The starting design is a helical minibinder of 93 residues, set against a PD-(D/E)XK nuclease domain-containing protein from Meiothermus. It lays its third and fourth helices across a mostly helical face of the target.

Target sequence: MPPKTGSGKTFENILATALKTSGYGFCRQVRVPGALAGRQHVLDFVVTQPKQVLISVKWQGTSGTTEEKIPFEVIRLSDLIRRGNITAFCQKDQITLSAQKAYIVLAGNGWSLKDWYVKGGLHEFLPGCSNIRILDFYDFMNMVNSRSI

Starting binder: QKPFEDMTDEEIKERIAYLINKLVNAVKDKKDKKKFKKALEAVGENPSDENLEKLFKIAYNLFFVMGILTKKEVIELMELLYDHPDLAELLHQ

Predicted complex (target, then binder):
């Protein structure tokens, strides 16, 4: 029996099924070659229909260094939104990023700072990043179901 | 609750059994309950990504429409089944 897959991929699979079932158009693993500082950024999801939204899924099953990466992801997503009209790739297909909002979705039980992030604690230090919302995975699933993302 | 990553195989088996029982009993319509059980059995026989996706699609339609209290349990069950396909044999029952 092969070993289990990584839990980050697990939560991406769960979200993909929810998006599909709720009737969204989307791409997974969207490559942005010219992102922040000219570096490649890979977005977990780009919702393309009905309206473009960027989604990053972060998993932490136990305490670890992933919590420290959230502020940089906020900055990377904010850069994409501020620039607009950025070339990206859904598999072999070219798409243009023009999203006006993004979500960072926290999955797993290992987030010691989850409440602080979800309540906007980081945004007090990054006031220009209000279009990047940080949510608990279960709350985000409710938004997907109600088509309010 | 203890992070799933820290649980023993026996604790995970117990959690899966608990979640299956709770979710199956929450489905009151006899036809819907059989549909859900059949999808669980398919995963138990073959825990492929395809069968896991089909199971979650059925569960999503049943539980995210019905009530918020069981939505967490649906997500927990799917996490455990994706991460521990070797334990899916519990679903043959």
């Amino acid at each position: 029996m092969p070993p289990k897959t990584g839990s980050g991929k697990t939560f991406e699979n769960i979200l993909a099924t929810a998006l599909k079932t709720s009737g969204y158009g989307f791409c997974r693993q969207v490559r942005v070659p010219g992102a922040l500082a000219g570096r490649q950024h890979v977005l977990d999801f780009v919702v393309t229909q009905p309206k473009q939204v960027l989604i990053s899924v972060k998993w932490q099953g136990t305490s670890g260094t992933t919590e420290e990466k959230i502020p940089f992801e906020v900055i990377r997503l904010s850069d994409l939104i501020r620039r607009g009209n950025i070339t990206a790739f859904c598999q072999k297909d070219q798409i243009t990023l023009s999203a006006q909002k993004a979500y960072i979705v926290l999955a797993g039980n290992g987030w010691s700072l989850k409440d602080w992030y979800v309540k906007g604690g980081l945004h007090e230090f990054l006031p220009g990043c209000s279009n990047i919302r940080i949510l608990d995975f279960y709350d985000f699933m409710n938004m997907v179901n109600s088509r309010s993302i | 609750q203890k992070p799933f990553e820290d649980m023993t195989d026996e604790e995970i088996k117990e959690r899966i059994a608990y979640l299956i029982n709770k979710l199956v009993n929450a489905v009151k319509d006899k036809k819907d309950k059989k549909k859900f059980k059949k999808a669980l059995e398919a995963v138990g026989e073959n825990p492929s990504d395809e069968n896991l996706e089909k199971l979650f699609k059925i569960a999503y339609n049943l539980f995210f429409v019905m009530g918020i209290l069981t939505k967490k349990e649906v997500i927990e069950l799917m996490e455990l089944l994706y991460d521990h396909p070797d334990l899916a044999e519990l679903l043959h029952q």

In the middle of the interface, the binder's Phe56, Tyr60, Ile75, Met78 and Tyr82 cover a patch that includes the target's Ile14, Ala18, Tyr138 and Met141. Toward the edges, the binder's Glu53 forms a salt bridge with the target's Lys20, and its Asp83 hydrogen-bonds to the target's Ser7 and Thr10.

Nothing here is measured in a lab: the structures and the effects of mutations all come from computation. Each candidate is built on, and compared with, the best design so far, called the template.

## Candidate 1: position 53

The binder bearing phenylalanine in place of Glu53 is predicted to engage the target less tightly than the template does. On helix 3, the glutamate rests against the target's Thr17 and pairs with its Lys20. The mutant cannot be placed on the target with confidence, plausibly because an uncharged ring cannot replace that salt bridge. The glutamate stays.

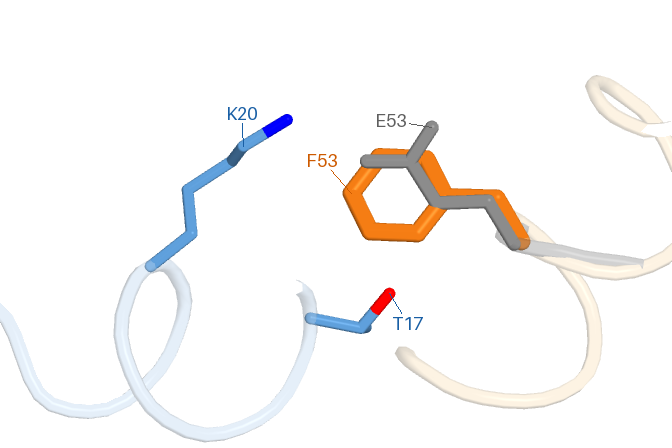
Phenylalanine in place of Glu53, overlaid on the template's pose near the target's Thr17 and Lys20, with the old side chain gray, the new one orange and target residues blue. Here and below, any dashes link polar atoms that lie close in one sampled model; the text counts only contacts that most of the models share.

## Candidate 2: positions 57 and 61

Incorporating threonine in place of Lys57 and glutamine in place of Asn61 is expected to boost affinity. On helix 3, the threonine only grazes the target's Thr17 and Thr21, as the lysine does. Glutamine, one carbon longer than asparagine, turns a glancing contact with that Thr21 into real packing. The extra reach may help, but the mutations are not tested apart. Both enter the template.

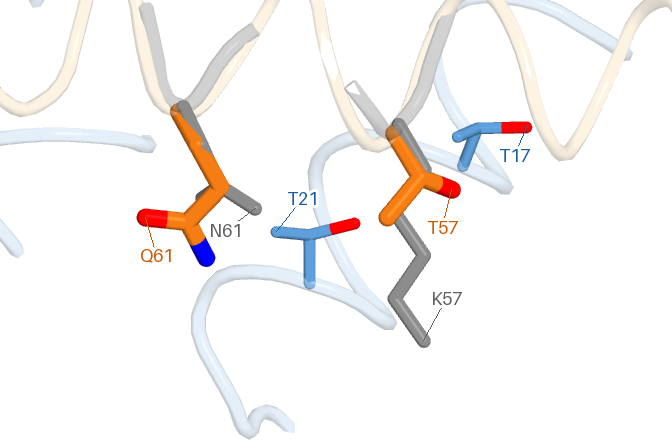
Threonine in place of Lys57 and glutamine in place of Asn61, with the target's Thr17 and Thr21.

## Candidate 3: positions 5 and 72

With tyrosine in place of Glu5 and arginine in place of Lys72, predicted binding is weaker. In the template, the binder's Glu5 sits in a loop against the target's Trp59 and Gly61, while Lys72 on helix 4 leans on the target's Tyr138. Both replacements are bulkier and might fit poorly, but no reliable pose emerges to show it. Neither is kept.

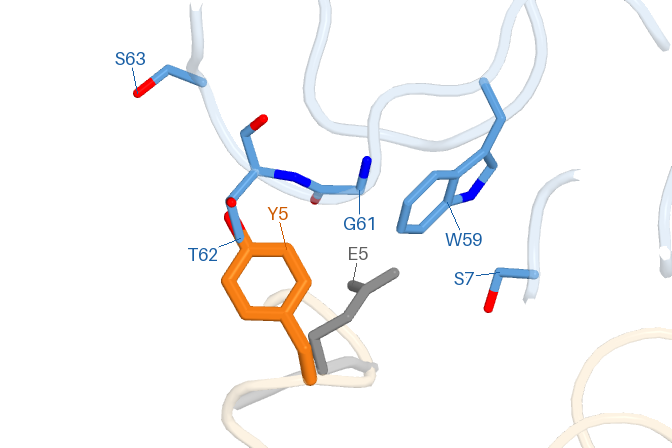
Tyrosine in place of Glu5, overlaid on the template's pose near the target's Trp59, Gly61 and Thr62.

## Candidate 4: positions 71 and 84

Methionine in place of Lys71, together with tyrosine in place of His84, comes out roughly affinity-neutral in the model. On helix 4, the lysine packs against the target's Tyr138 and hydrogen-bonds to its Asn142, whereas methionine holds no steady contact. The loop at position 84 goes the other way: histidine has no lasting partner, but tyrosine lies against the target's Met1 and Pro3 and hydrogen-bonds to the Met1 backbone.

Elsewhere, the binder's Asp9, Phe56 and Tyr60 gain contacts and its Phe64 loses some. Gains and losses may simply cancel, and the template is unchanged.

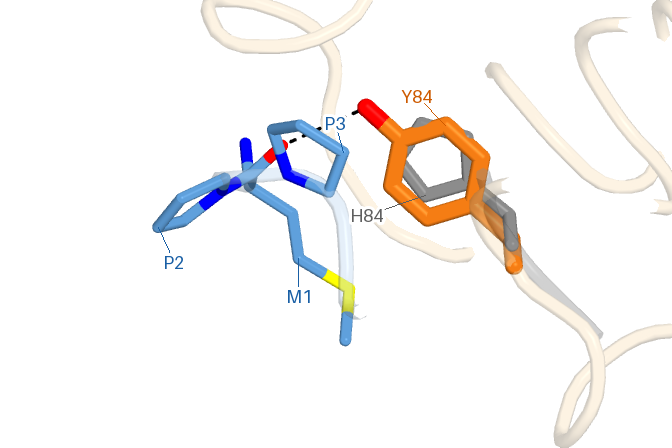
Tyrosine in place of His84, with the target's Met1, Pro2 and Pro3.

## Candidate 5: positions 56 and 79

The binder bearing glutamine in place of Phe56 and arginine in place of Glu79 engages the target more tightly than the template does, by prediction. The phenylalanine on helix 3 covers the target's Ile14, Thr17 and Met141. Glutamine gives up Met141 but keeps the others and adds a hydrogen bond to the Ile14 backbone, which a phenyl ring cannot make.

On helix 4, the glutamate touches the target's Thr10 and Phe11, while arginine lies along its Phe11 and Ile14, a nonpolar surface that may suit the long side chain. Either mutation could account for the gain, which comes even as the binder's Tyr60 loses hydrogen bonds and its Gln61 loses its packing. Both carry forward.

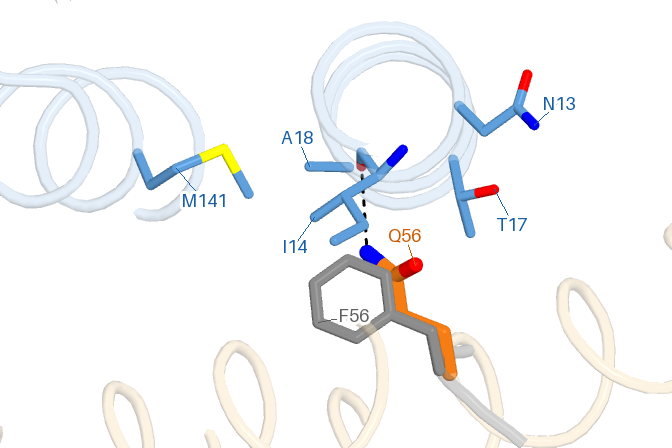
Glutamine in place of Phe56, with the target's Ile14, Thr17 and Met141.

## Candidate 6: positions 60, 75 and 84

Incorporating phenylalanine in place of Tyr60, valine in place of Ile75 and tyrosine in place of His84 is predicted to reduce affinity sharply. In the template, these binder positions meet the target at Ala18 and Thr21, at Tyr138 and Met141, and at Thr5, respectively. The mutations remove a hydroxyl and a methyl from the central interface and enlarge a loop residue. With no trustworthy pose, the cause is unclear, and all are dropped.

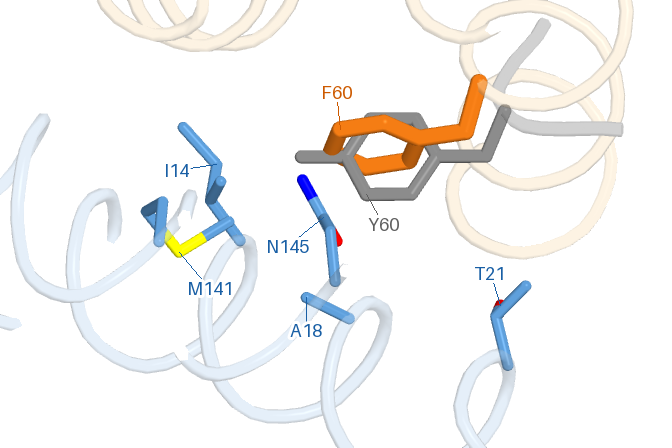
Phenylalanine in place of Tyr60, overlaid on the template's pose near the target's Ala18, Thr21 and Asn145.

## Candidate 7: positions 60 and 84

With just phenylalanine in place of Tyr60 and tyrosine in place of His84, computed binding is much weaker. The pose is again uncertain, so the valine is not needed for the previous loss. The binder's Tyr60 hydrogen-bonds to the target in earlier models, which makes its hydroxyl a suspect. In this template, though, it only packs against the target's Ala18 and Thr21, and the loop mutation could also be responsible. Neither is adopted.

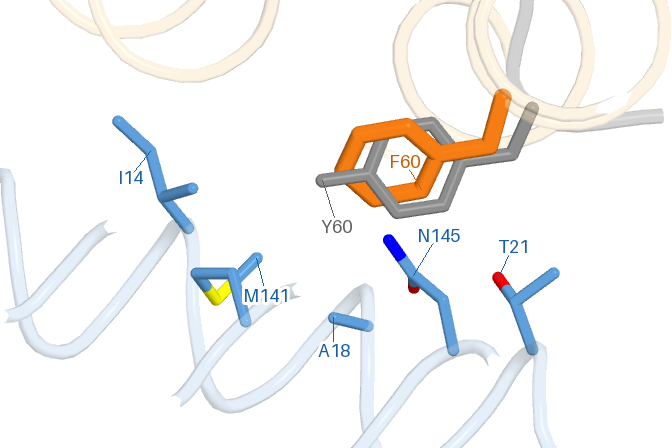
Phenylalanine in place of Tyr60, laid onto the template's pose among the target's Ala18, Thr21 and Met141.

## Candidate 8: positions 65 and 84

Leucine in place of Val65, paired with tyrosine in place of His84, is modelled as strongly affinity-reducing. The valine on helix 3 has no steady target contact, and the histidine rests on the target's Thr5. The mutant finds no dependable pose. Tyr84 is common to the last three candidates, but it also appears in the neutral candidate 4, so any harm it does would depend on context. The template stands.

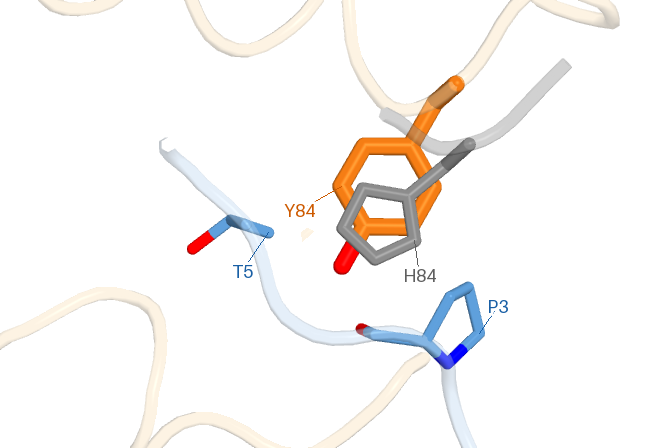
Tyrosine in place of His84, overlaid on the template's pose near the target's Pro3 and Thr5.

## Candidate 9: positions 64 and 83

The binder bearing tyrosine in place of Phe64 and glutamate in place of Asp83 is expected to engage the target far less tightly than the template does. The phenylalanine on helix 3 packs against the target's Asn145. The aspartate, at the end of helix 4, nestles by the target's Thr5 and hydrogen-bonds to its Thr10 and Gly6 backbone. A longer acid might overshoot those partners, though the mutant's pose is too uncertain to confirm this or to clear the tyrosine. Both are discarded.

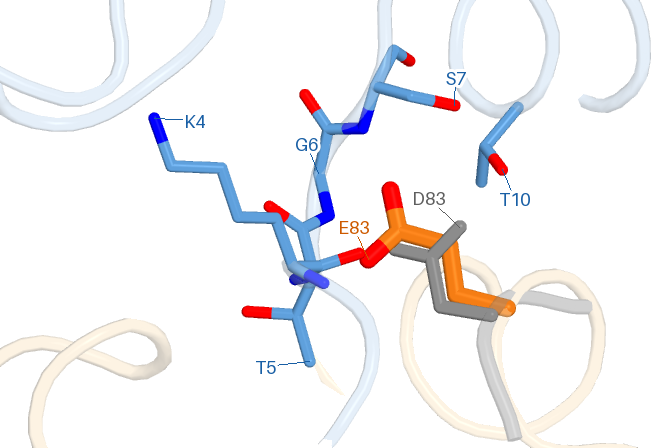
Glutamate in place of Asp83, overlaid on the template's pose near the target's Thr5, Gly6 and Thr10.

## Candidate 10: positions 9 and 49

Incorporating phenylalanine in place of Asp9 and glutamate in place of Asp49 is computed to cut affinity steeply. The binder's Asp9, on helix 1, has no regular partner on the target, and its Asp49, on helix 3, only brushes the target's Asn13. The mutant cannot be positioned reliably, and these sparse contacts do not explain why. Both aspartates remain.

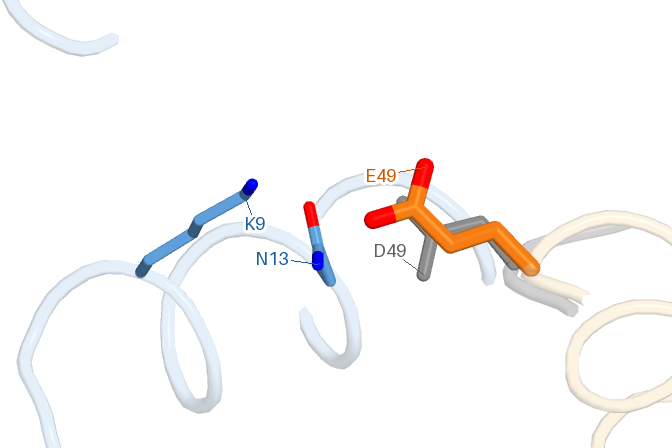
Glutamate in place of Asp49, overlaid on the template's pose near the target's Lys9 and Asn13.

## Candidate 11: positions 56 and 84

With asparagine in place of Gln56 and phenylalanine in place of His84, predicted binding is far weaker. Asparagine loses glutamine's packing and backbone hydrogen bond at the target's Ile14, and only skims its Thr17. The loop residue trades the target's Thr5 for Pro2. The whole binder shifts, with its Glu5 and Glu53 losing packing while its Ile75 picks up the target's Phe137. The shorter amide probably cannot reach, although the phenylalanine may share the blame. Neither is retained.

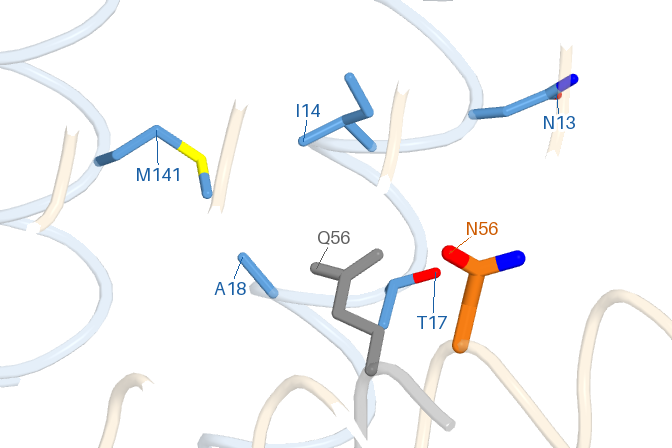
Asparagine in place of Gln56, with the target's Ile14 and Thr17.

## Candidate 12: positions 71 and 82

Tryptophan in place of Lys71, combined with phenylalanine in place of Tyr82, is heavily affinity-reducing in the prediction. Both lie on helix 4, where the lysine now just grazes the target's Asn145 and the tyrosine spans its Thr10, Asn13 and Ile14. A hydroxyl may suit that partly polar surface, or tryptophan may be too bulky. No credible pose is available to decide, and the template stays as it is.

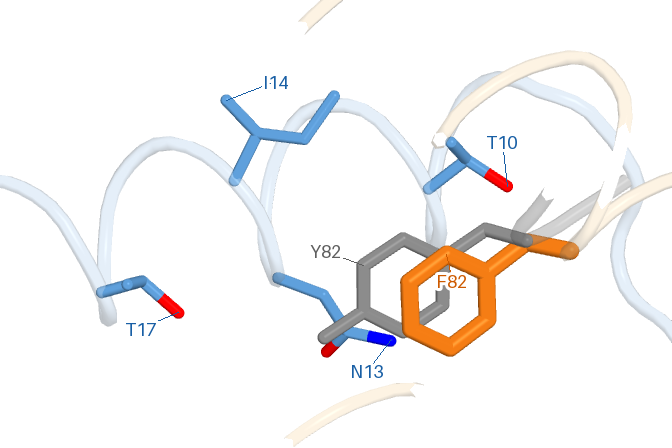
Phenylalanine in place of Tyr82, overlaid on the template's pose near the target's Thr10, Asn13 and Ile14.

## Candidate 13: positions 20, 71 and 84

The binder bearing glycine in place of Ile20, methionine in place of Lys71 and tyrosine in place of His84 is predicted to engage the target more tightly than the template does. Position 20, on helix 1, makes no steady target contact with either residue. Methionine skims the target's Asn145 as lysine does, and tyrosine gives up histidine's contact with the target's Thr5.

Elsewhere, the binder's Leu87 gains the target's Met1, while its Tyr60 leaves the target's Thr21. These contacts do not account for the improvement. All three mutations join the template, including the Tyr84 seen in several poorer candidates.

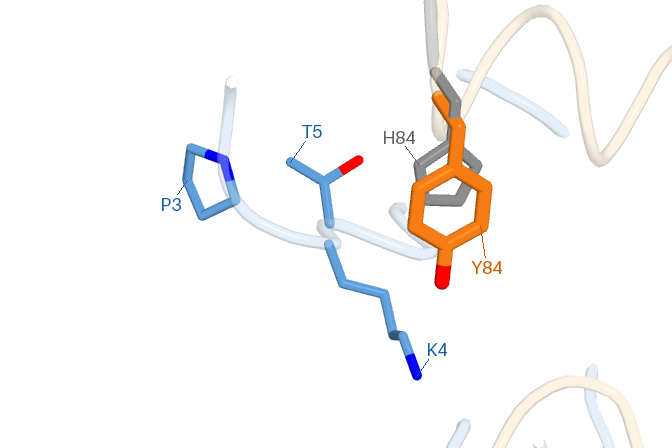
Tyrosine in place of His84, with the target's Pro3, Lys4 and Thr5.

## Candidate 14: positions 53 and 76

Incorporating glutamine in place of Glu53 and tyrosine in place of Glu76 is expected to lower affinity substantially. Glutamine loses the salt bridge to the target's Lys20 and only brushes its Asn13 and Thr17. Position 76, on helix 4, has no steady contact before or after. The binder's Tyr60 changes partners, its Gln56 loses the backbone hydrogen bond, and its Ile75 leaves the target's Met141. Together with candidate 1, this suggests that the charge at position 53 matters, though the tyrosine could contribute. Both are set aside.

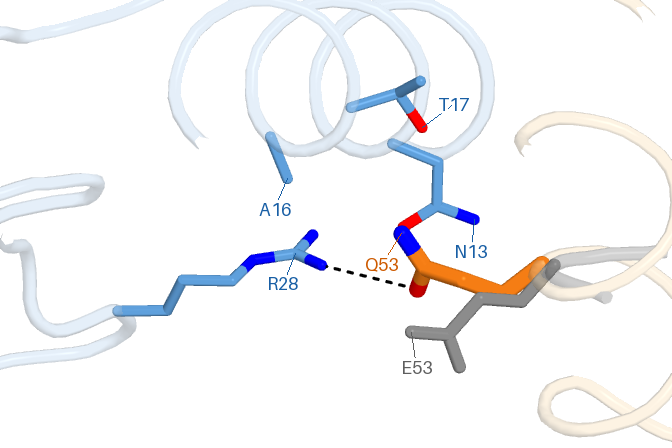
Glutamine in place of Glu53, with the template overlaid on the new pose near the target's Asn13 and Thr17.

## Candidate 15: position 76

With aspartate in place of Glu76, modelled binding is stronger. Where glutamate has no lasting contact, aspartate packs against the target's Tyr138 and hydrogen-bonds to it. The binder's Arg79 also gains a hydrogen bond to that tyrosine, and its Tyr60 gains one to the target's Asn145 while leaving Met141. As the only mutation, the aspartate earns the credit, perhaps because a shorter, less flexible side chain holds its carboxylate in position. It is kept.

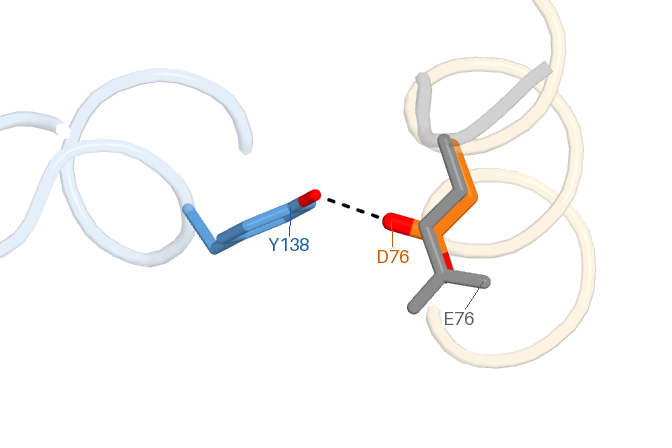
Aspartate in place of Glu76, with the target's Tyr138.

## The final design and what the target wants

Candidate 15 is the best overall, with a confidently modelled interface and far better predicted binding than the start. Its new residues are Gly20, Gln56, Thr57, Gln61, Met71, Asp76, Arg79 and Tyr84.

Final binder: QKPFEDMTDEEIKERIAYLGNKLVNAVKDKKDKKKFKKALEAVGENPSDENLEKLQTIAYQLFFVMGILTMKEVIDLMRLLYDYPDLAELLHQ

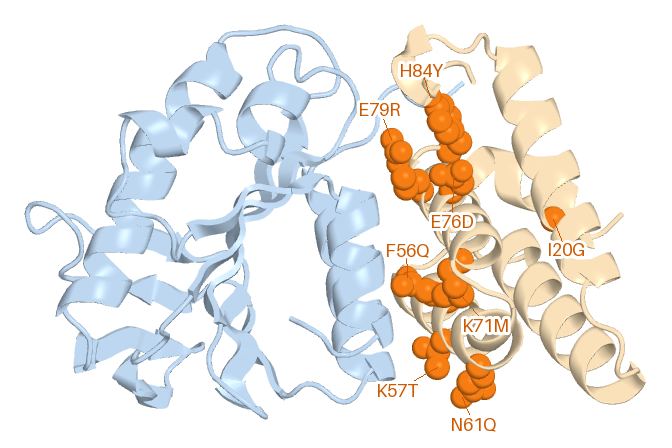
The final complex, with the target pale blue, the binder pale orange and side chains that differ from the start as orange spheres.

The predictions favor a binder that packs closely around the target's Ile14 and Tyr138 and supplies polar groups of the right length. On binder helix 3, that means an acid at 53 for the target's Lys20, glutamine at 56 to reach its Ile14 backbone, and tyrosine at 60 against its Ala18, Thr21 and Asn145.

On helix 4, the favored design keeps the nonpolar Ile75 over the target's Tyr138 and Met141, with Met78 and Tyr82 against its Ile14. The binder's Asp76 and Arg79 hydrogen-bond to the target's Tyr138, and its Asp83 to the target's Thr10. The binder's Tyr84 ends up against the target's Pro2 and Pro3, but its value appears to depend on the rest of the sequence.

The predictions argue against removing the charge at binder position 53. More tentatively, since these mutations come only in combinations, they discourage shortening Gln56, lengthening Asp83 or stripping the hydroxyl from Tyr60 or Tyr82.